# Side-chain replacements in a minibinder against an Eggerthella protein kinase

The target was a protein kinase from Eggerthella, possibly a single domain of it.

Target sequence: MSDFKEIAVRNRQNGVSGEQTGRDLFALSPNGPLEDVVEALAFAGFPPRDTIMGATQYSTSLYPGESEYTHRQVIIDKMKAVGYPANEVDDAVADIWRG

Starting binder sequence: MSEEERFDEALERLAEEAERMSEEEALRALVEILRRFGRPELADRLERAYARAPGARRRFKRFLAGLGSVSEDFRELAIENFINYFEESAAQ

Predicted starting complex, target first:
């Protein structure tokens, strides 16, 4: 858990995307929970799009036989719970998942 | 110097207290720590961005509480990242 935050902080400092950070977190610990991935990306200061992309990448790796849409509500709910503004989350979701 | 708090100790104490503070108390506390320990430019940036980024304020106390869960080597980096986030939000 703390390792997730530390990797995310370092990656953010080094200009690594949220998506690649999601890959790095899965390589470290492939057991979730997805909420901890969202928490770490938020703590590290990633903007909403990066947090969505990173959490989605992690989710896809964690559940390889499932649609990426299956767990999207968990990601959205956690992002709002950790304090991303709801309108920013909704806008990023619209950009990423509606095309 | 045995009675003087180090930067990391001040941040850890703030992290422990953050959930009991108002957002404005927490802002003043972090600004004071940053200025006291030689980071006045970060303190100035935080104050400006915080005033202009009301959406970012909601997660500030949660962020501060999280500083206790990372090692001291990552705390200032996390603060800088979070200030960058406020600045990005203020630019919108």
């Amino acid at each position: 858990m703390s390792d997730f935050k530390e990797i995310a902080v370092r990656n953010r400092q080094n200009g690594v995307s949220g998506e690649q950070t999601g890959r790095d977190l899965f390589a470290l610990s492939p057991n979730g929970p997805l909420e901890d991935v969202v928490e770490a990306l938020a703590f590290a200061g990633f903007p909403p799009r990066d947090t969505i992309m990173g959490a989605t990448q992690y989710s896809t790796s964690l559940y390889p036989g499932e649609s990426e849409y299956t767990h999207r509500q968990v990601i959205i709910d956690k992002m709002k719970a950790v304090g991303y503004p709801a309108n920013e989350v909704d806008d990023a979701v619209a950009d990423i998942w509606r095309g | 110097m045995s009675e003087e708090e180090r930067f990391d100790e001040a941040l850890e104490r703030l992290a422990e207290e953050a959930e009991r503070m108002s957002e404005e108390e927490a802002l003043r506390a972090l600004v004071e720590i940053l200025r006291r320990f030689g980071r006045p430019e970060l303190a100035d940036r935080l104050e400006r961005a915080y005033a202009r980024a009301p959406g970012a304020r909601r997660r500030f106390k949660r962020f501060l509480a999280g500083l206790g869960s990372v090692s001291e080597d990552f705390r200032e980096l996390a603060i800088e990242n979070f200030i960058n986030y406020f600045e990005e939000s203020a630019a919108q």

Every structure and binding outcome described here was predicted by computation, and none was measured.

## Round 1: G66W

In terms of predicted binding, G66W was a large step backward from the starting design. Binder Gly66, in helix 4, had only grazed target Lys5 and Phe43. Tryptophan pressed against both, plus Glu39 and Val82, but binder Arg62 lost its salt bridge to target Glu39 and binder Ser69 its hydrogen bond to Lys5. The bulky ring probably crowded out these polar pairings.

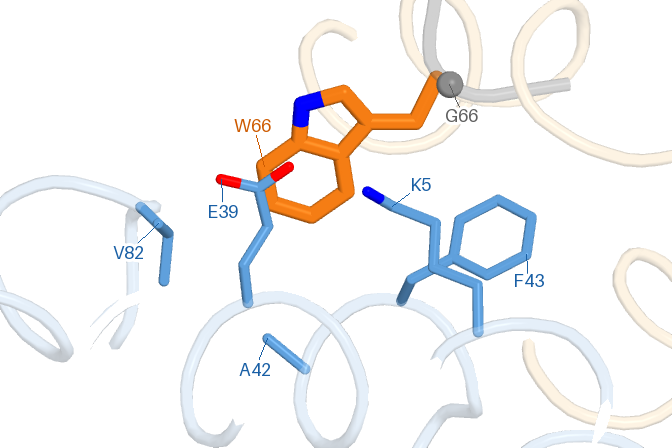
G66W beside target Lys5, Glu39, Phe43 and Val82, with the old side chain gray, the new one orange and target residues blue. Dashes in these pictures mark polar contacts in a single prediction; only those that persist from model to model count as bonds in the text.

## Round 2: L77I

Against the target, the L77I variant was predicted to perform better than the starting design. Binder Leu77, in helix 5, had rested on target Gln13. Isoleucine kept that contact and also reached Val9, so branching nearer the backbone seemed to suit this hydrophobic spot. L77I was carried forward.

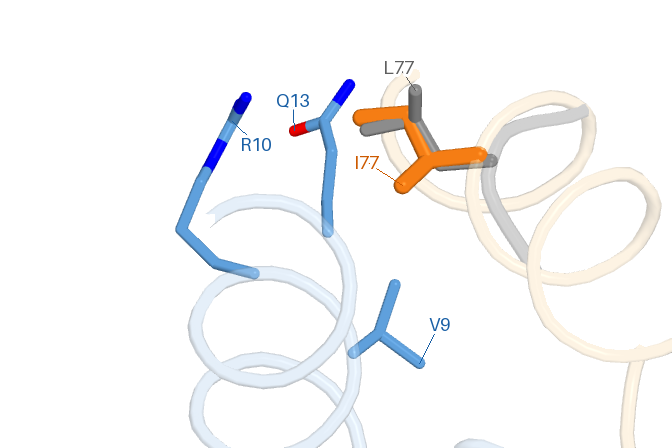
L77I with target Val9, Arg10 and Gln13.

## Round 3: G66F and F74P

The prediction for G66F with F74P was a much worse binder than the best design so far. Binder Gly66 had lain near target Lys5 and Phe43, and Phe74, in helix 5, against target Glu6. The variant could not be placed reliably. Crowding at position 66 or a helix disturbed by proline could have been responsible.

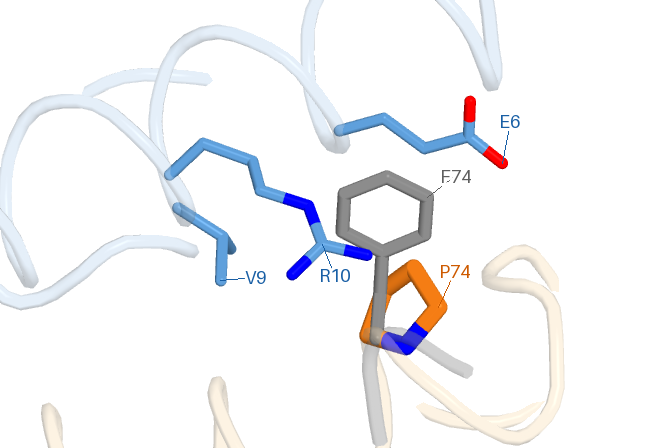
F74P with target Glu6, Val9 and Arg10.

## Round 4: S69Y, S71N and A78N

The variant carrying S69Y, S71N and A78N showed far poorer predicted binding than the best design so far. Binder Ser69 and the loop residue Ser71 had hydrogen-bonded to target Lys5 and Glu6 respectively, while Ala78 fitted against target Val9 and Phe43. No dependable binding geometry emerged. All three replacements enlarged small interface residues, which may have spoiled a close fit.

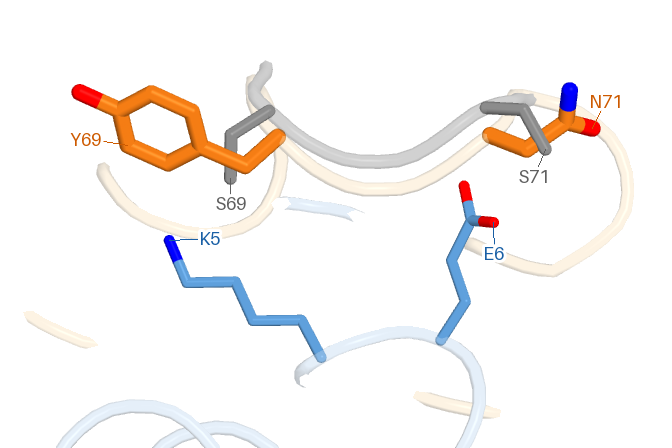
S69Y and S71N laid onto the earlier design's pose, with target Lys5 and Glu6.

## Round 5: S69D, D73E and S89A

With S69D, D73E and S89A, binding was expected to stay level with the best design so far. Binder Asp69 lay against target Lys5 and replaced the serine's hydrogen bond with a salt bridge. Positions 73 and 89, in helix 5, made no lasting target contact before or after. Despite the complementary charges, the set brought no clear gain and was not kept.

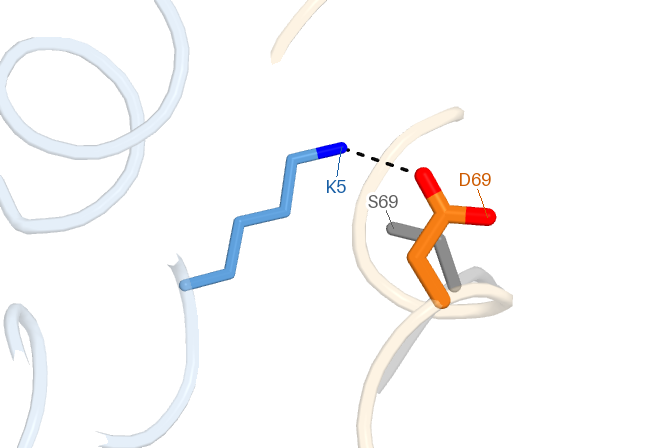
S69D with target Lys5.

## Round 6: P40D

The modeled complex suggested that P40D left binding about the same as in the best design so far. Neither proline nor aspartate at this position in binder helix 3 engaged the target consistently, in keeping with a neutral result. Pro40 stayed.

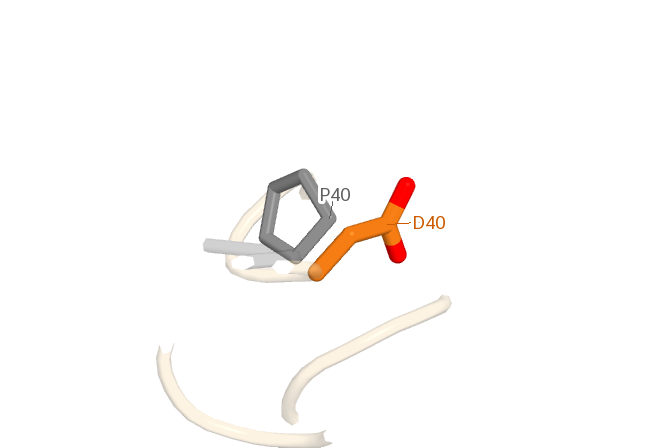
P40D, with no target residue near enough to draw.

## Round 7: R58E and F74D

For predicted binding, R58E with F74D was a step backward from the best design so far. Binder Arg58, in helix 4, had leaned on target Pro85, whereas glutamate only brushed Gly83 and Pro85. Binder Asp74 gained a salt bridge to target Arg10 but put negative charge beside Glu6, where the phenyl ring had rested. Binder Ser71 also lost a hydrogen bond to Glu6. Repulsion and lost packing plausibly outweighed the new bridge.

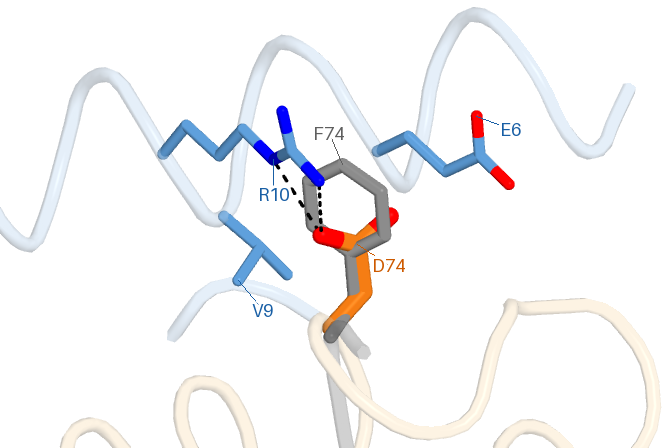
F74D with target Glu6, Val9 and Arg10.

## Round 8: G66I and S69Q

The G66I and S69Q variant was predicted to perform far worse than the best design so far. Both helix 4 positions had faced target Lys5, with Gly66 also near Phe43. The new complex was too uncertain to read contacts from. A bulky hydrophobic residue at position 66 was again suspect, although its effect could not be separated from that of losing the serine.

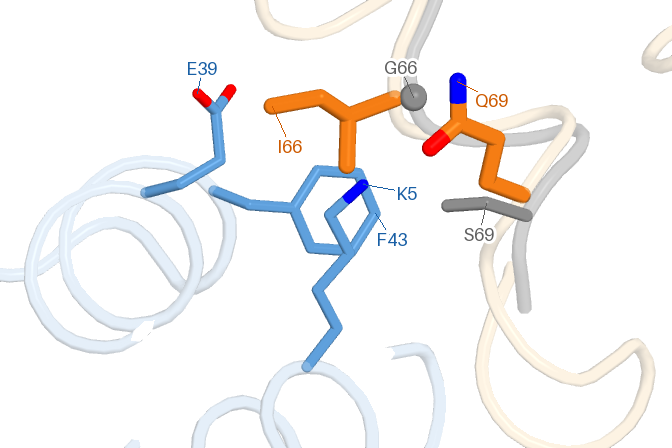
G66I and S69Q laid onto the earlier design's pose, with target Lys5, Glu39 and Phe43.

## Round 9: F63Y, F74L and Y85F

Together, F63Y, F74L and Y85F gave a much worse predicted binder than the best design so far. Binder Phe63 had covered target Phe43, Phe74 had met target Glu6, and Tyr85 had lain over target Gly45 and Pro47. The replacements were fairly conservative, yet the variant found no trustworthy placement, leaving the cause unresolved.

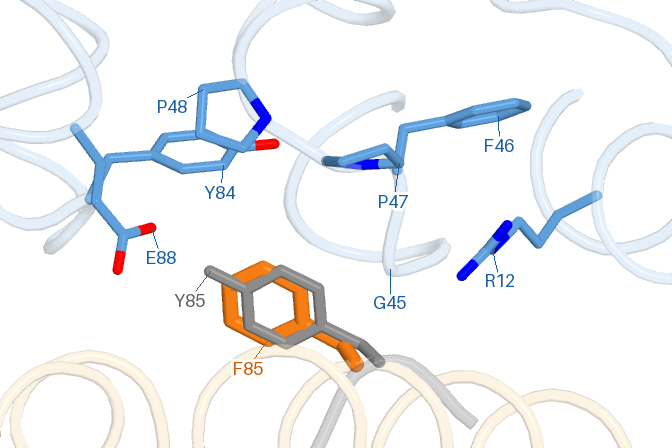
Y85F with target Arg12, Gly45, Phe46 and Pro47.

## Round 10: R59Y and V70R

The R59Y and V70R variant showed far poorer computed binding than the best design so far. Binder Arg59, in helix 4, had hydrogen-bonded to target Tyr84 and the backbone of Ala42 and Phe46. Val70, in the binder's loop, had nestled among target Lys5, Glu6 and Phe43. The variant's position was uncertain, but tyrosine could hardly have reproduced arginine's hydrogen bonds, and Arg70 may have been repelled by Lys5.

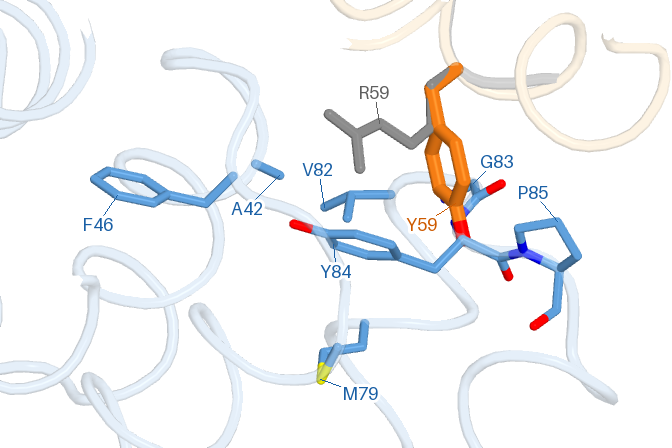
R59Y laid onto the earlier design's pose, with target Ala42, Phe46, Gly83 and Tyr84.

## Round 11: F74P and E88R

With F74P and E88R, binding was expected to fall far below that of the best design so far. Binder Pro74 still touched target Glu6, as phenylalanine had. Further along helix 5, binder Glu88 had formed a salt bridge with target Arg12, and arginine turned this into a meeting of positive charges. Both that repulsion and backbone strain from proline were plausible causes.

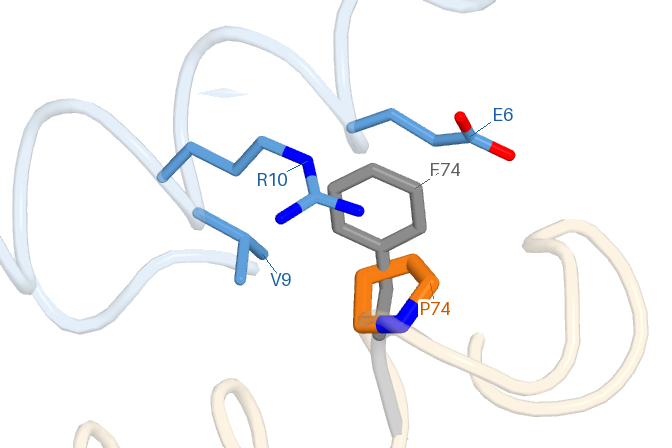
F74P beside target Glu6, Val9 and Arg10.

## Round 12: V70Q and Y85V

The modeled complex suggested that V70Q with Y85V greatly loosened binding versus the best design so far. Binder Gln70 kept target Lys5 and Phe43 but lost Glu6, and the shorter Val85 kept target Gly45 but lost Pro47. Hydrogen bonds from binder Ser69 and the Ser71 backbone vanished, as did Arg58's contact with target Pro85. New packing of binder Phe74 against target Val9 and Phe43 apparently did not compensate.

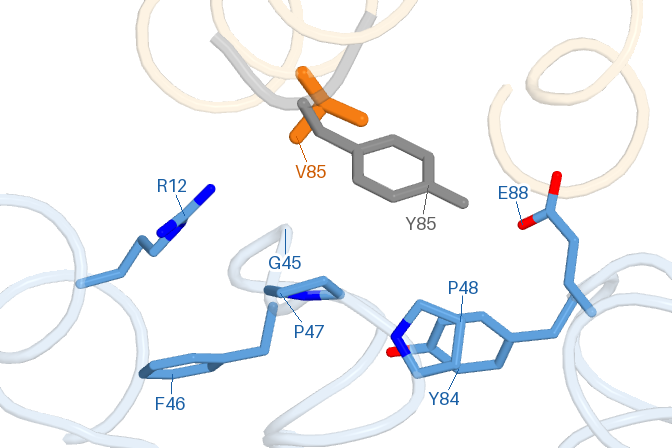
Y85V with target Arg12, Gly45, Phe46 and Pro47.

## Round 13: L67Y, I77Q and E88K

In predicted binding, L67Y, I77Q and E88K together were a large step back from the best design so far. Binder Leu67 had sat against target Phe43, and Ile77 against target Val9 and Gln13, but their more polar successors made only glancing contact. Binder Lys88 exchanged the salt bridge to target Arg12 for a like-charge pairing. Looser packing and repulsion may both have contributed.

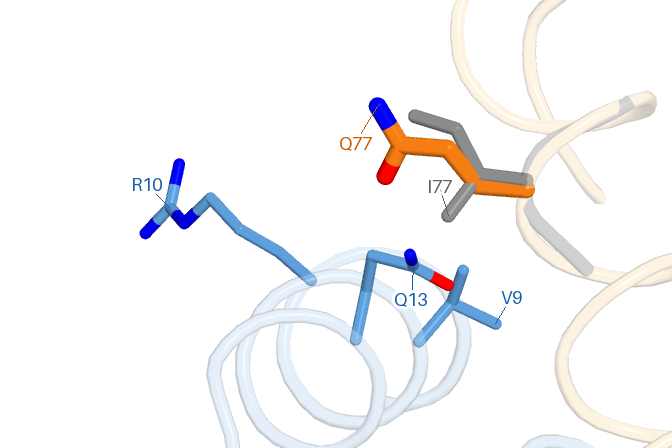
I77Q with target Val9, Arg10 and Gln13.

## Round 14: G66N

The G66N variant was predicted to perform on par with the best design so far. Where glycine had made little contact, binder Asn66 rested on target Lys5 and Phe43 and hydrogen-bonded to Glu39. Elsewhere, binder Phe74 gained target Val9 while Arg58 lost target Pro85. The site thus seemed to tolerate a modest polar side chain, but Gly66 stayed.

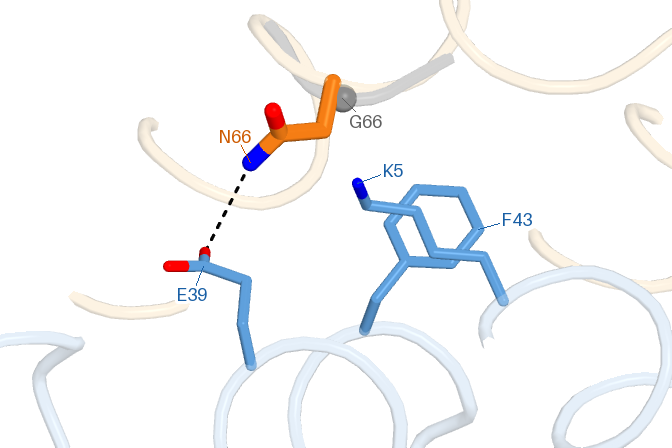
G66N with target Lys5, Glu39 and Phe43.

## Round 15: R58L and Y85R

R58L with Y85R was computed to give a worse binder than the best design so far. Binder Leu58 lost arginine's contact with target Pro85 and scarcely reached Gly83. Binder Arg85 kept target Pro47 and formed a salt bridge with the target's own Glu88, but gave up Gly45. Extra contacts from binder Arg59 to target Val82 and binder Phe74 to target Val9 seemingly failed to offset the losses.

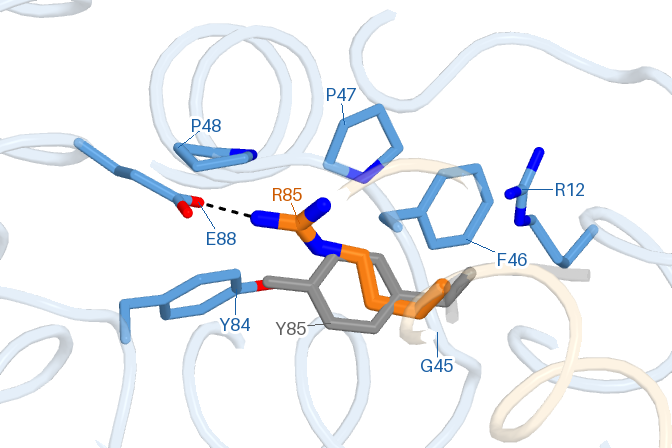
Y85R with target Gly45, Pro47 and Glu88.

## Round 16: L67W and I77N

The L67W and I77N variant showed much poorer predicted binding than the best design so far. Binder Leu67 had covered target Phe43, and Ile77 target Val9 and Gln13. No reliable arrangement was obtained afterward. Tryptophan may have been too large for its site, or asparagine too polar for Val9.

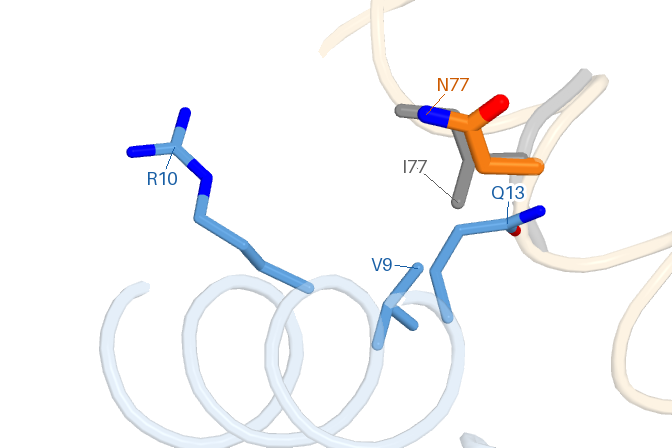
I77N with target Val9, Arg10 and Gln13.

## Round 17: R58S, S69D and D73E

With R58S, S69D and D73E, binding was expected to increase over the best design so far. Binder Ser58 gave up target Pro85 to settle against Gly83 and hydrogen-bond to its backbone. Binder Asp69 again formed a salt bridge with target Lys5, and Glu73 just reached target Arg10. S69D and D73E had been neutral alongside S89A in round 5, which pointed toward R58S, though it was never tested alone. All three were carried forward.

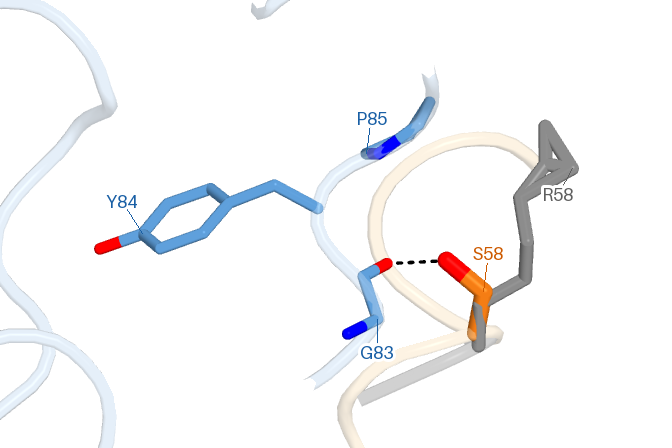
R58S with target Gly83, Tyr84 and Pro85.

## Round 18: E9R and Y50W

The modeled complex suggested that E9R with Y50W tightened binding versus the best design so far. Neither binder position, in helices 1 and 3, held a target contact before or after. Binder Arg59 gained a hydrogen bond to target Tyr84 and lost its packing against Ala42. These contacts did not clearly explain the gain. Both replacements were kept.

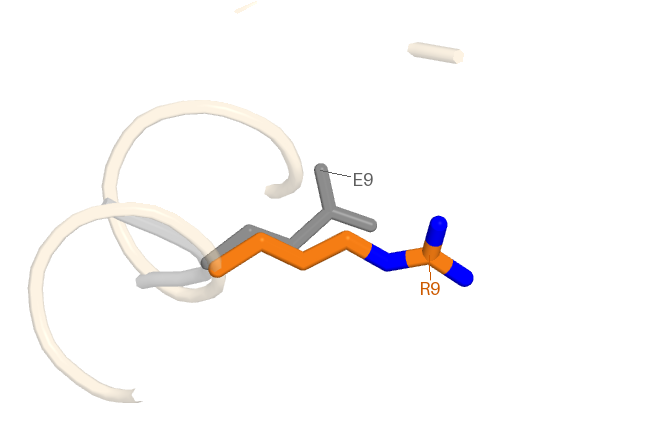
E9R, with no target residue close enough to draw.

## The best design and what the target favored

The best design overall came from round 18 and carried E9R, Y50W, R58S, S69D, D73E and L77I. It was predicted to bind far better than the starting design, with a confidently modeled interface.

Final binder sequence: MSEEERFDRALERLAEEAERMSEEEALRALVEILRRFGRPELADRLERAWARAPGARSRFKRFLAGLGDVSEEFREIAIENFINYFEESAAQ

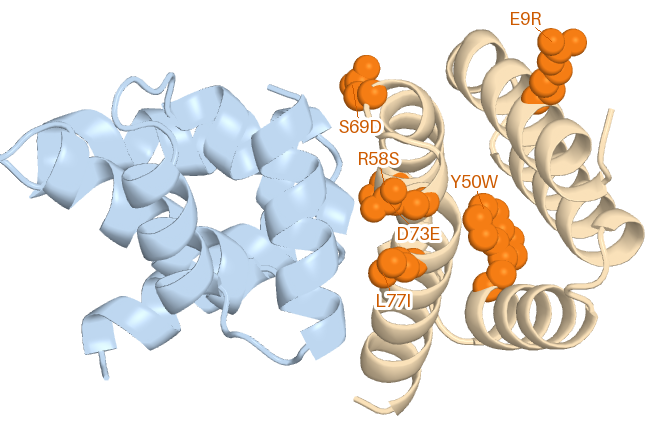
The whole final complex, with the target pale blue, the binder pale orange and side chains that differ from the start as orange spheres.

The predictions favored an interface built on binder helices 4 and 5 and the loop between them. At its center, hydrophobic Phe63, Leu67, Val70, Ile77 and Ala78 covered the patch formed by target Phe43 and Val9, with isoleucine preferred over leucine at 77. The binder's aromatic Phe74 lay against target Glu6 and Arg10, and Tyr85 against target Gly45 and Pro47.

Around that center, the predictions favored matched polar partners. Binder Ser58, Arg59 and Asn81 hydrogen-bonded to the target backbone, and Ser71 to target Glu6. Binder Arg62, Asp69 and Glu88 paired with target Glu39, Lys5 and Arg12 respectively, although serine also served at 69.

The predictions argued against bulky hydrophobic residues at binder position 66, where glycine or asparagine fitted. They also disfavored positive charge at 88, polar residues at 70 or 77, large aromatics at 67, and replacing Phe74 or Tyr85, though these warnings all came from combined replacements. A new salt bridge did not improve predicted binding in variants that also gave up packing without gaining any at the replaced positions.